# Minibinder variants against Treponema pallidum endonuclease III

The target is endonuclease III from Treponema pallidum.

Target sequence: MRLLDSKGVHAVFEQLHAANPQPQGELHWRNTFTLLVAVLLSAQATDKSVNKATAALFDVADTPQAMLALGEERLCSYIRTINLYPTKARRIIALSAELIERFAAQVPCDAHALESLPGVGHKTANVVLNMGFGIPTIAVDTHILRTAPRIGLSSGRTPRAVERDLLVVTPREFRMHAHHWILLHGRYTCTARRPRCTECCLRDLCCKNNI

Starting binder sequence: SNKMLDVEKYKDIIDEIIEIAEKIRNLPGVKNPFLDKILKKLKSGDVTEGRFKAYIEFLIAFVENLLAEAPNDPQLLELRRRLLRRHREFLRRQ

A model of the two together, with the target as the first chain:
């Protein structure tokens, strides 16, 4: 396992930035509440299937109040095509009630407050803080867990170890988008089975660990 | 929105919201555990301004769902009108 030095890390993020100056997540959302709901629905499901279901759902329920008034039965009818939908519906109704009771129907800009909500884990909280509140968190999914070590940005073997390493090594000016740059690179270029190294913009910088 | 609701300042609005919530709860076929929770909290006075605003908005959304099934029900139309008026009044007086 070989790691990049600080100049190498900076060069990697300069290249990712040049290739995609404004990286965006692929889930559709309208506000911080619908972002939180969309991320919860995306667990063990595709972004495509979530976006298909939420298009109609978010037309009728885009606040905690409207979601709670919609009710679990009607929520299920909107999300029936999403994997694990009965448990997800129950959690979203409970979440909506807790947001009303504890946070005046506002999604809190606080990691511990978010993680105290039904169905909200560390990764979900990080995504919401980043995308919804502009906090430079770095959530680590399976794409980042594969891609960051391959490049030489981290020697971690778990999502939390990789997250910790990325928070340390990522220059401040690149931290806001590091999650999306690395995730999209892993999803479309540094793929699991046959990474596309010949067309990779990082090919002259990458450590090529475990490739 | 963490500010505790001034029960004396908003008594007229609080009393009407309680009356409306009780009327909704007593409608045939209505069963929603959050209605019971709202009534308990409002009657205790242990409510922040942010939570009170959210309760009014929940009640509006709830009545609008009932109206989707019965769009010309004069009782539901009147309850929505009263809720919308008190919602606007609360926001103005905050």
């Amino acid at each position: 396992m070989r790691l990049l030095d600080s100049k190498g890390v900076h060069a990697v993020f300069e290249q990712l930035h040049a290739a995609n100056p404004q990286p965006q997540g692929e889930l559709h959302w309208r506000n911080t509440f619908t972002l939180l709901v969309a991320v919860l629905l995306s667990a063990q499901a595709t972004d495509k299937s979530v976006n298909k279901a939420t298009a109609a759902l978010f037309d009728v329920a885009d606040t905690p109040q409207a979601m709670l008034a919609l009710g679990e039965e009607r929520l299920c009818s909107y999300i029936r095509t999403i994997n694990l939908y009965p448990t997800k519906a129950r959690r979203i109704i409970a979440l909506s009630a807790e947001l009303i009771e504890r946070f005046a129907a506002q999604v809190p800009c606080d990691a511990h407050a978010l993680e105290s909500l039904p169905g909200v884990g560390h990764k979900t909280a990080n995504v919401v803080l980043n995308m919804g509140f502009g906090i430079p968190t770095i959530a680590v999914d399976t794409h980042i867990l594969r891609t960051a070590p391959r490049i030489g940005l981290s020697s971690g073997r778990t999502p939390r170890a990789v997250e910790r390493d990325l928070l340390v090594v990522t220059p401040r000016e690149f931290r806001m988008h590091a999650h999306h740059w690395i995730l999209l690179h892993g999803r479309y270029t540094c793929t699991a089975r046959r990474p596309r190294c010949t067309e990779c913009c990082l090919r002259d910088l990458c450590c090529k660990n475990n490739i | 929105s963490n500010k505790m609701l001034d029960v004396e300042k908003y008594k007229d609005i609080i009393d009407e919201i309680i009356e409306i919530a009780e009327k909704i709860r007593n409608l045939p076929g209505v069963k929603n555990p959050f209605l019971d929770k709202i009534l308990k909290k409002l009657k205790s006075g242990d409510v922040t301004e942010g939570r009170f605003k959210a309760y009014i908005e929940f009640l509006i959304a709830f009545v609008e769902n009932l109206l989707a099934e019965a769009p010309n029900d004069p009782q539901l139309l009147e309850l929505r009108r009263r809720l919308l008026r008190r919602h606007r009044e609360f926001l103005r007086r905050q």

All structures and outcomes here are computed predictions, and no binding has been measured.

## Mutant 1

What does Phe58Leu/Ala61Leu/Asn65Leu do to the starting binder?

The calculation strongly disfavors it, so the start remains the incumbent, the best design so far. In the starting binder's helix 3, Phe58 rests on target Leu68 and Ala69, Ala61 meets target Ala66, and Asn65 hydrogen-bonds to the backbone of target Ala69. The leucine version cannot be placed reliably, suggesting that hydrophobicity without a matching shape is insufficient.

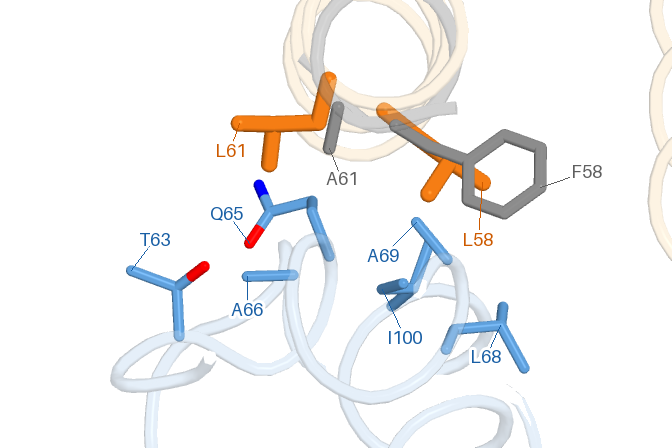
Phe58Leu/Ala61Leu near target Ala66, Leu68 and Ala69, with old side chains gray, new ones orange and target residues blue. Dashes in these pictures mark polar contacts in a single prediction; the text counts only contacts that most of the models share.

## Mutant 2

How does Tyr10Phe/Asn65Val/Leu91Ile compare?

It roughly ties with the incumbent and is not kept. Binder Val65 trades the backbone hydrogen bond for packing against target Ala69 and Arg74, and binder Glu69 gains a salt bridge to that arginine. Binder Ala54, however, loses target Gln65 and Ile100, so gains and losses may cancel. Binder positions 10 and 91 make no lasting contact.

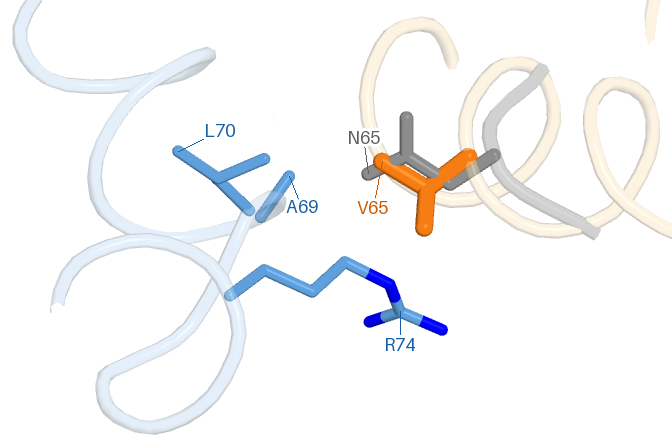
Asn65Val beside target Ala69, Leu70 and Arg74.

## Mutant 3

What comes of Lys37Thr/Asn65Val/Leu91Ile?

This is a better predicted binder and becomes the incumbent. Binder Val65 and Glu69 engage target Arg74 as in mutant 2, while Thr37 in helix 2 only grazes target Glu101, where the longer lysine lay against it. The two mutants differ at both positions 10 and 37, so the threonine is a plausible contributor but is not isolated.

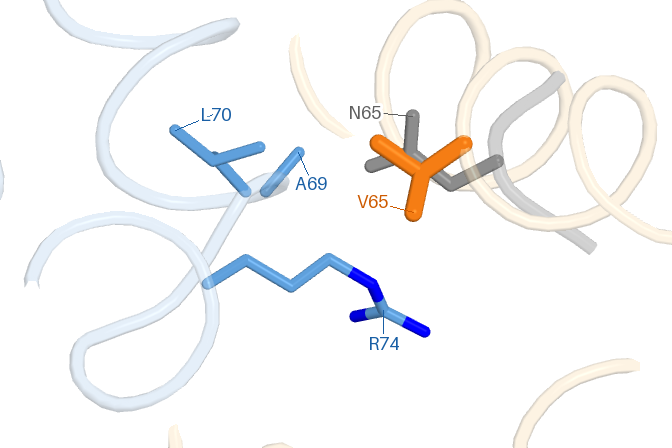
Asn65Val with target Ala69, Leu70 and Arg74.

## Mutant 4

Where does Asn32Glu/Phe34Ile/Asp36Pro/Glu78Asp stand?

It comes out about level, and the incumbent stays. Binder loop residue 32 gives up its hydrogen bond to the backbone of target Leu68. Binder Phe34 spans target Leu68, Ile100 and Glu101, whereas the smaller isoleucine reaches only Leu68. The other substitutions lie off the interface, and the contacts do not explain why these losses cost so little.

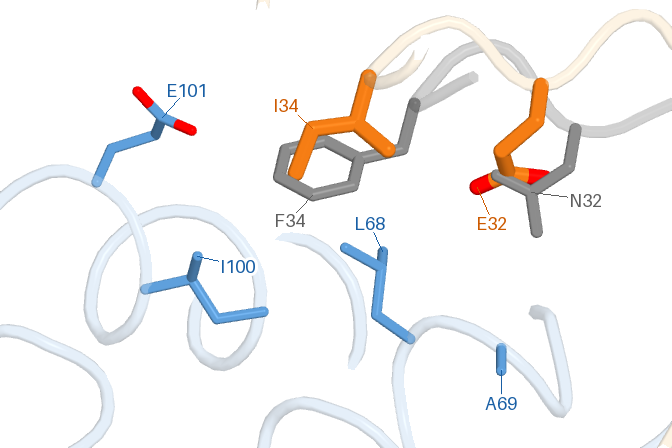
Asn32Glu/Phe34Ile near target Leu68, Ile100 and Glu101.

## Mutant 5

What happens with Arg51Pro/Glu57Leu/Val65Glu?

The result is a far poorer predicted binder, with no dependable docking. It removes binder Arg51's salt bridge to target Glu101, Glu57's hydrogen bond to target Gln65, and Val65's nonpolar contact with target Ala69. Proline, lacking a backbone amide hydrogen, may also disturb helix 3.

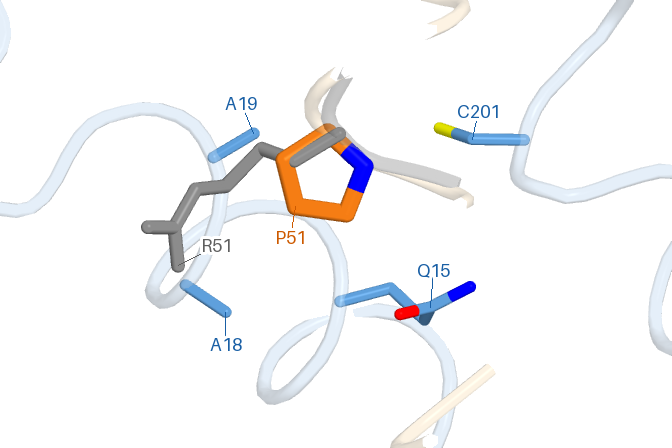
Arg51Pro near target Gln15, Ala18 and Ala19, with the incumbent overlaid on the mutant's pose.

## Mutant 6

How does Thr37Arg/Phe58Trp/Phe62Ile fare?

It is heavily disfavored by the calculation. Binder Trp58 retains target Gln65 and Leu68 but loses Ala69, which binder Ile62 still touches. Binder Arg37, like the threonine, only brushes target Glu101. Packing by binder Arg51, Ala61 and Val65 is also disturbed, perhaps because the larger indole ring changes how helix 3 sits.

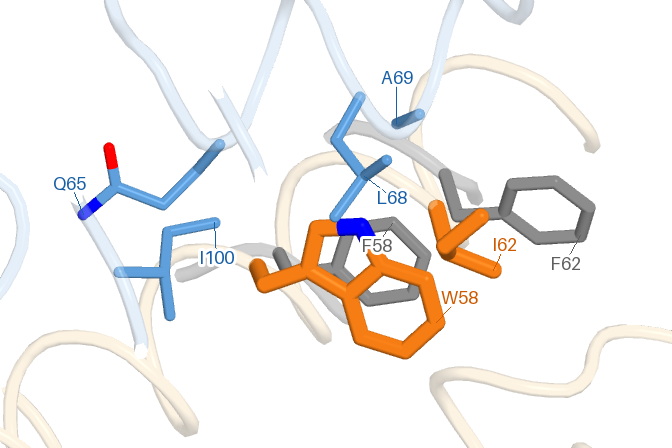
Phe58Trp/Phe62Ile among target Gln65, Leu68 and Ala69.

## Mutant 7

What is the effect of Ile14Leu/Phe34Ile/Leu79Phe?

It gives a poorer predicted binder. Binder Ile34 again loses target Ile100 and Glu101, although binder Lys41 gains a salt bridge to the latter. Since mutant 4 tolerates the same isoleucine, the substitutions at 14 and 79, both away from the target, may contribute by altering the binder's own packing.

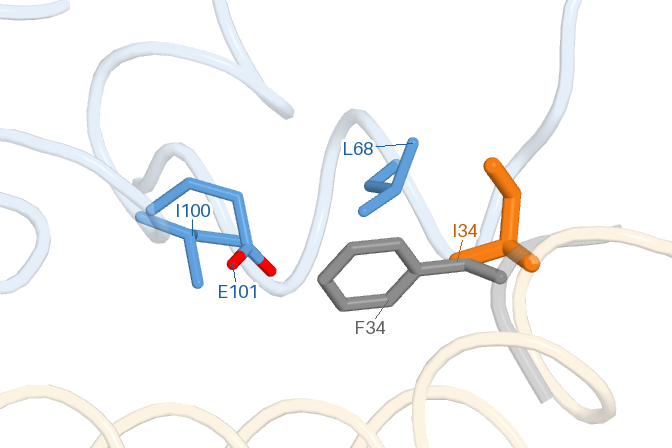
Phe34Ile beside target Leu68, Ile100 and Glu101.

## Mutant 8

What does the calculation make of Asn32Phe/Arg51Tyr/Ala61Leu?

It strongly disfavors the mutant and finds no reliable arrangement. Phenylalanine cannot donate binder Asn32's hydrogen bond to target Leu68, and tyrosine lacks the charge that pairs binder Arg51 with target Glu101. Leucine may also crowd target Ala66, where an alanine methyl already makes contact.

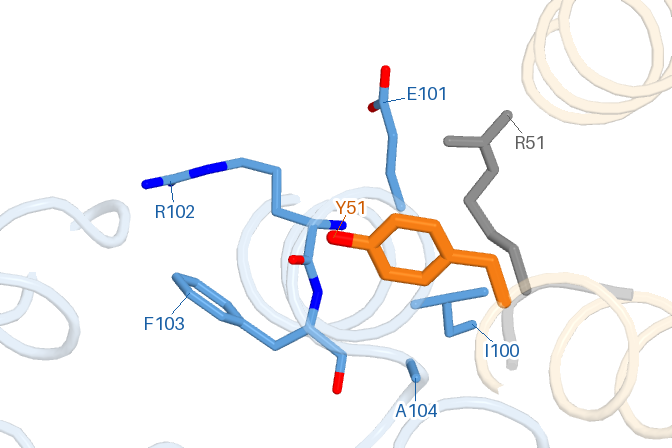
Arg51Tyr near target Ile100, Glu101 and Ala104.

## Mutant 9

How does Phe34Leu/Ala54Phe/Phe62Trp turn out?

Predicted binding is far poorer, and the binder's placement becomes uncertain. In the incumbent, Ala54 skims target Gln65, Ile100 and Ala105, and Phe62 lies on target Ala69. Enlarging both could hold helix 3 off the surface, while Leu34 offers less area to cover target Leu68 and Ile100.

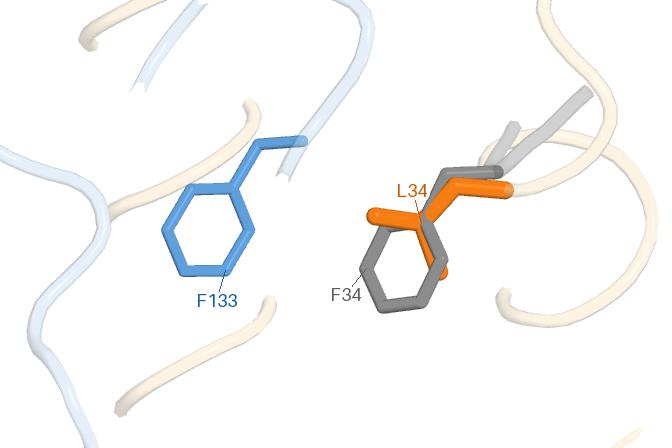
Phe34Leu near target Phe133, with the incumbent superimposed on the mutant's pose.

## Mutant 10

What follows from Lys43Arg/Arg51Gln/Ala68Glu?

The calculation slightly favors it, and all three substitutions carry forward. Binder Gln51 still lies against target Glu101, with a hydrogen bond to its backbone replacing the salt bridge, so a positive charge here seems dispensable. Binder Glu68 now lightly contacts target Val60 and Arg74, Ala54 regains target Ile100, and residue 43 stays clear of the target. No one substitution can claim the small gain.

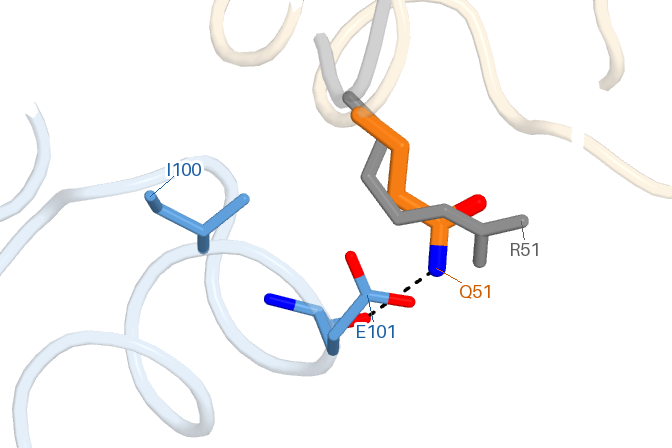
Arg51Gln beside target Ile100 and Glu101.

## Mutant 11

How does Asn32Ile/Gly50Trp/Phe58Leu/Ala61Met compare with the new incumbent?

It is a much poorer predicted binder and docks elsewhere. Binder residues 32, 58 and 61 leave the target patch from Gln65 to Ala69: Ile32 meets target Arg146, and Met61 meets target Gln44 and Thr142. Binder Trp50 finds no steady partner. The relocation probably reflects a spoiled fit at the original site.

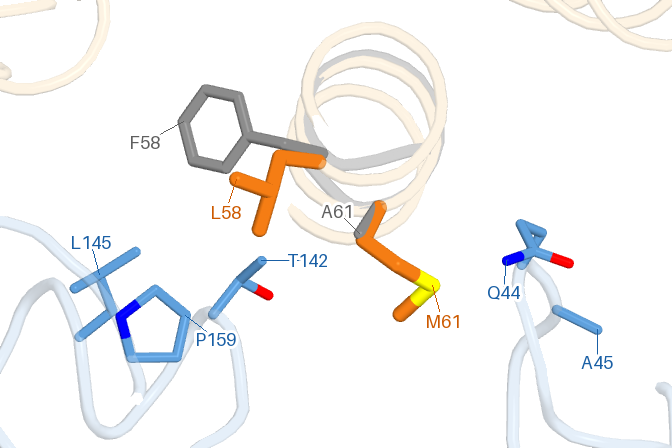
Phe58Leu/Ala61Met near target Gln44, Thr142 and Leu145, with the incumbent overlaid on the mutant's pose.

## Mutant 12

What about Ser1Phe/Gln51Asn/Ala54Val/Phe62Trp?

This set is strongly disfavored by the calculation. Binder Asn51, one methylene shorter than glutamine, loses the hydrogen bond to target Glu101. Binder Val54 adds target Ala105, Trp62 keeps target Ala69, and Phe1 has no lasting contact. Meanwhile binder Tyr55 parts from target Glu101 and Ala61 from target Ala66, suggesting that added bulk displaces its neighbors.

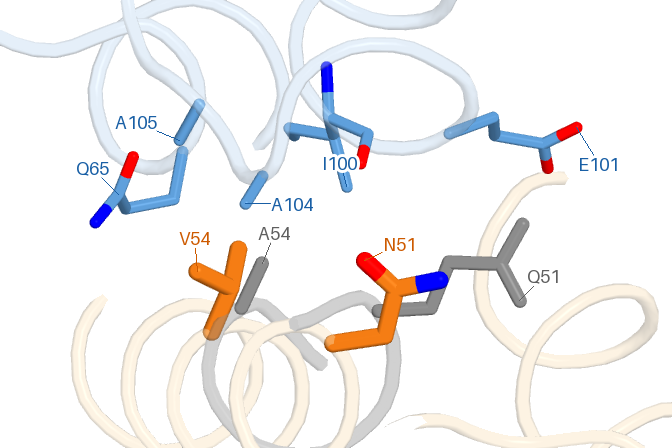
Gln51Asn/Ala54Val among target Gln65, Ile100, Glu101 and Ala105.

## Mutant 13

Where does Lys41Tyr/Ala54Lys/Val65Glu/Glu68Trp land?

It falls far below the incumbent as a predicted binder, with no trustworthy placement. Tyrosine cannot preserve binder Lys41's salt bridge to target Glu101, and Trp68 adds bulk at a glancing contact. Charges also replace binder Ala54 and Val65, which touch target Ile100 and Ala69 respectively. Stripping water from charged groups to set them against nonpolar residues is likely costly.

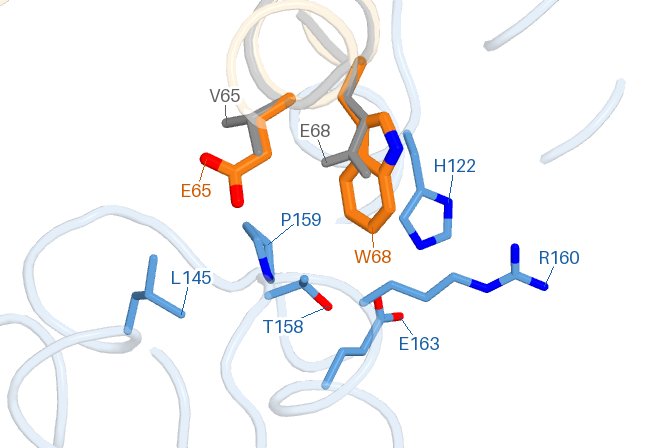
Val65Glu/Glu68Trp near target His122, Pro159 and Arg160, with the incumbent superimposed on the mutant's pose.

## Mutant 14

What results from Phe34Ile/Ala61Val/Val65Tyr?

The calculation disfavors it by a wide margin and leaves the docking unresolved. Ile34 also appears in milder outcomes, which points toward helix 3. There, branched Val61 may fit badly against target Ala66, and Tyr65 may be too large for the valine's place by target Ala69 and Arg74.

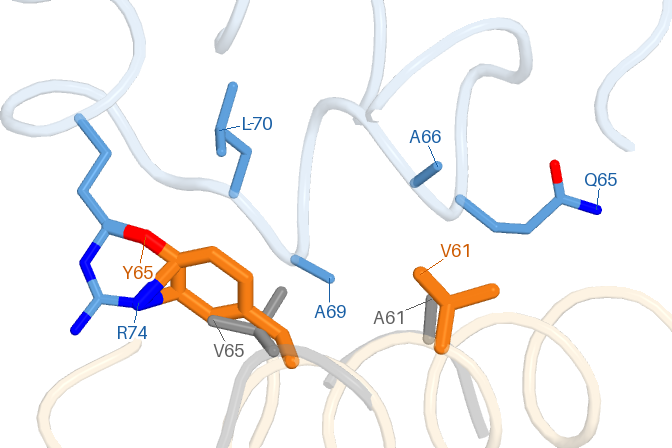
Ala61Val/Val65Tyr near target Ala66, Ala69 and Arg74.

## Mutant 15

How does Gly50Tyr/Tyr55His/Glu57His/Ala61Met perform?

It is a far poorer predicted binder, although many contacts survive. Binder His55 and His57 keep the hydrogen bonds to target Glu101 and Gln65, Tyr50 leans on target Ala104, and Met61 covers target Gln65 and Ala66. However, binder Tyr55's packing against target Ile100 and Glu101 disappears, as does the salt bridge to target Arg74. Preserving hydrogen bonds appears not to be enough.

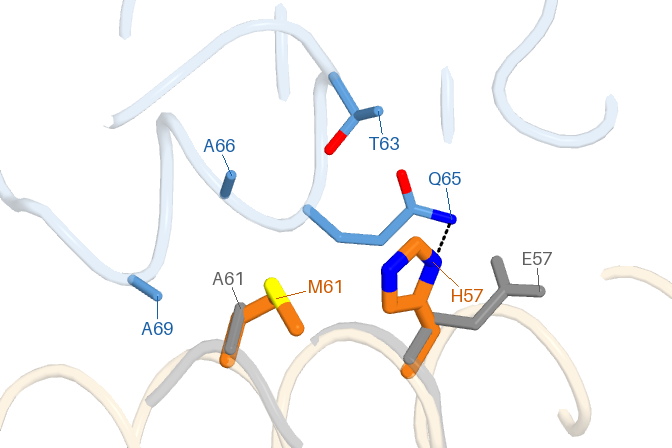
Glu57His/Ala61Met beside target Gln65, Ala66 and Ala69.

## Mutant 16

What does Phe34Thr/Val65Phe/Glu69Asp/Leu79Ile bring?

It is sharply disfavored by the calculation, and no well-defined complex emerges. Small, polar Thr34 probably cannot replace a ring that covers target Leu68 and Ile100, while Phe65 adds bulk beside target Ala69. Binder Asp69 shortens the partner of target Arg74, and position 79 lies outside the incumbent's interface. Their separate effects are unknown.

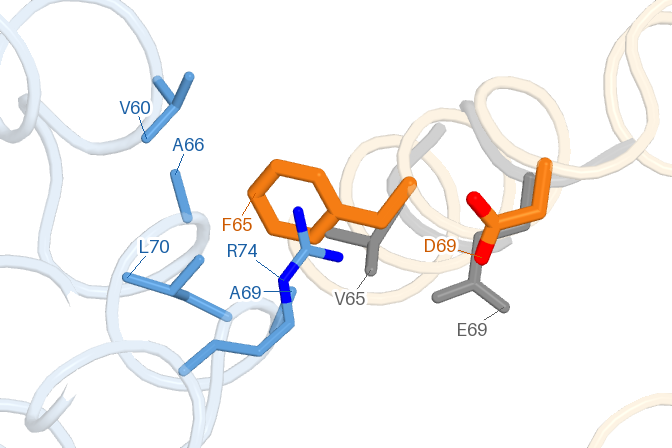
Val65Phe/Glu69Asp near target Ala69, Leu70 and Arg74.

## Mutant 17

What is predicted for Asn32Thr/Gln51Tyr/Tyr55Arg?

It is a poorer predicted binder and sits differently on the target. In the incumbent, Asn32 hydrogen-bonds to target Leu68, and Gln51 and Tyr55 to target Glu101. None of their replacements holds a steady contact, suggesting that this group helps orient the binder.

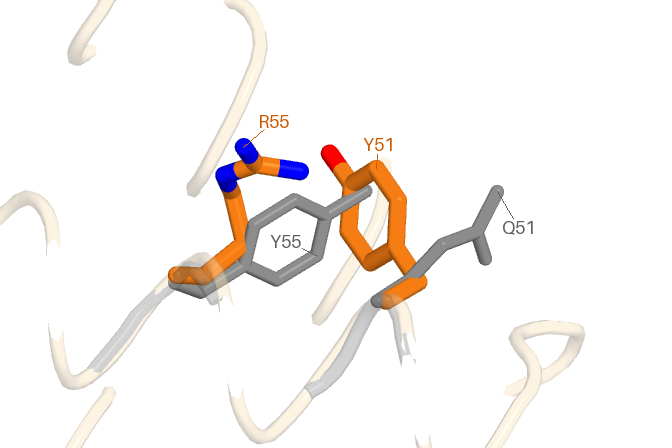
Gln51Tyr/Tyr55Arg with the incumbent overlaid on the mutant's pose and no target residue near enough to draw.

## Mutant 18

How does Leu5Ile/Phe62Leu/Val65Asn/Ala70Asp come out?

The calculation has no clear preference, so the incumbent stands. Binder Leu62 still meets target Ala69, so a ring seems optional there. Binder Asn65 recovers its backbone hydrogen bond to that alanine and Gln51 gains a bond to target Glu101, possibly offsetting the lost packing and salt bridge at target Arg74. Binder loop positions 5 and 70 stay off the interface.

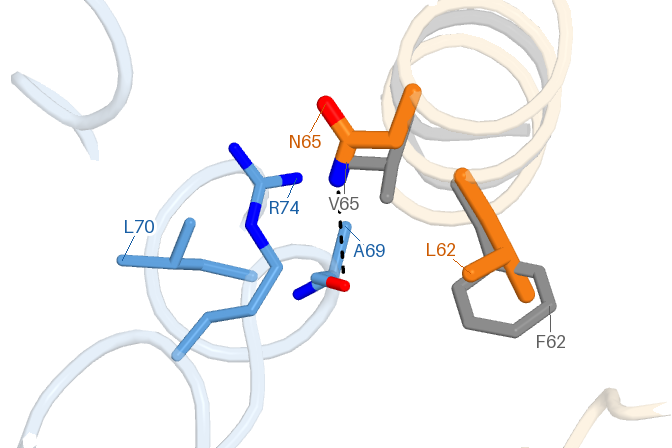
Phe62Leu/Val65Asn beside target Ala69, Leu70 and Arg74.

## Mutant 19

What happens with Asn32Met/Gln51Arg/Glu68Ala/Glu69Asp?

It is favored by the calculation and takes over as incumbent. Binder Arg51 keeps the backbone hydrogen bond to target Glu101, and its longer side chain also reaches target Ile100. Binder Asp69 maintains the salt bridge to target Arg74. Binder Met32 gives up a hydrogen bond and only grazes target Leu68 and Ala69, while Ala68 drops a marginal contact. The arginine's packing may help, but the contacts do not single out a cause.

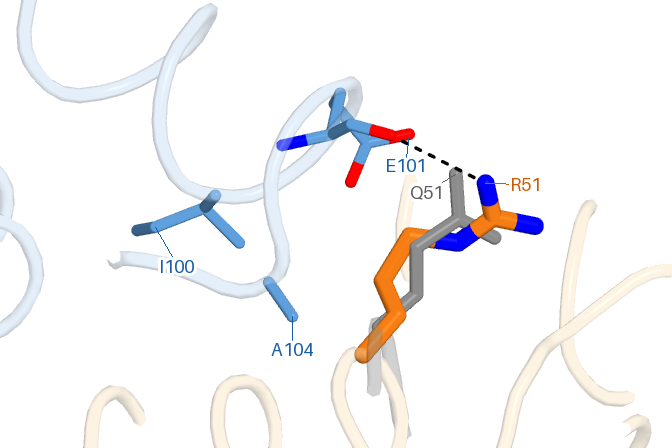
Gln51Arg beside target Ile100, Glu101 and Ala104.

## What does this target want from a binder?

Mutant 19 is the best overall and a far better predicted binder than the start, from which it differs by Asn32Met/Lys37Thr/Lys43Arg/Asn65Val/Glu69Asp/Leu91Ile. Its interface is predicted with confidence.

Final binder sequence: SNKMLDVEKYKDIIDEIIEIAEKIRNLPGVKMPFLDTILKKLRSGDVTEGRFKAYIEFLIAFVEVLLADAPNDPQLLELRRRLLRRHREFIRRQ

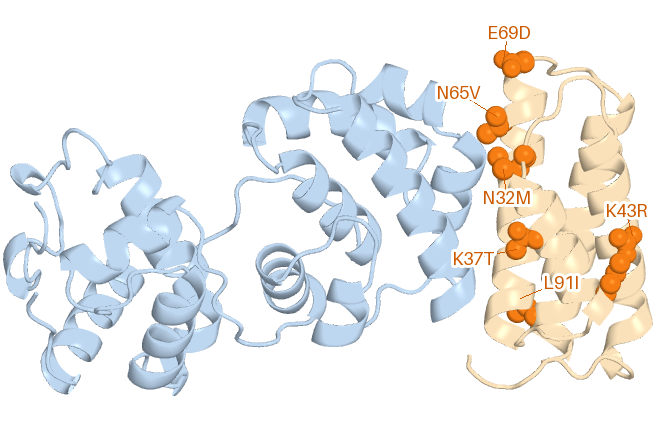
The final complex, with the target pale blue, the binder pale orange and side chains that differ from the start as orange spheres.

The predictions favor a binder whose helix 3, helped by Phe34 from helix 2, covers the nonpolar patch of target Ala66, Leu68, Ala69 and Ile100. They prefer phenylalanine at binder positions 34 and 58, phenylalanine or leucine at 62, and small alanines at 54 and 61. Binder Tyr55 offers both a ring for target Ile100 and a hydrogen bond for target Glu101.

Around that patch, they favor binder Glu57 to hydrogen-bond with target Gln65, arginine or glutamine at binder 51 to reach the backbone of target Glu101, and an acidic residue at binder 69 to pair with target Arg74. Binder position 65 suits a compact valine or asparagine.

The calculation disfavors mutants with larger residues at binder 54 or 61, replacements at 55, 57 or 58, or tryptophan at 62. The same holds for proline, asparagine or tyrosine at 51, and for leucine, glutamate or an aromatic ring at 65. Because every substitution comes with others, these are patterns across mutants and do not establish individual effects. Together they favor keeping the central rings and leaving the closely fitting positions small.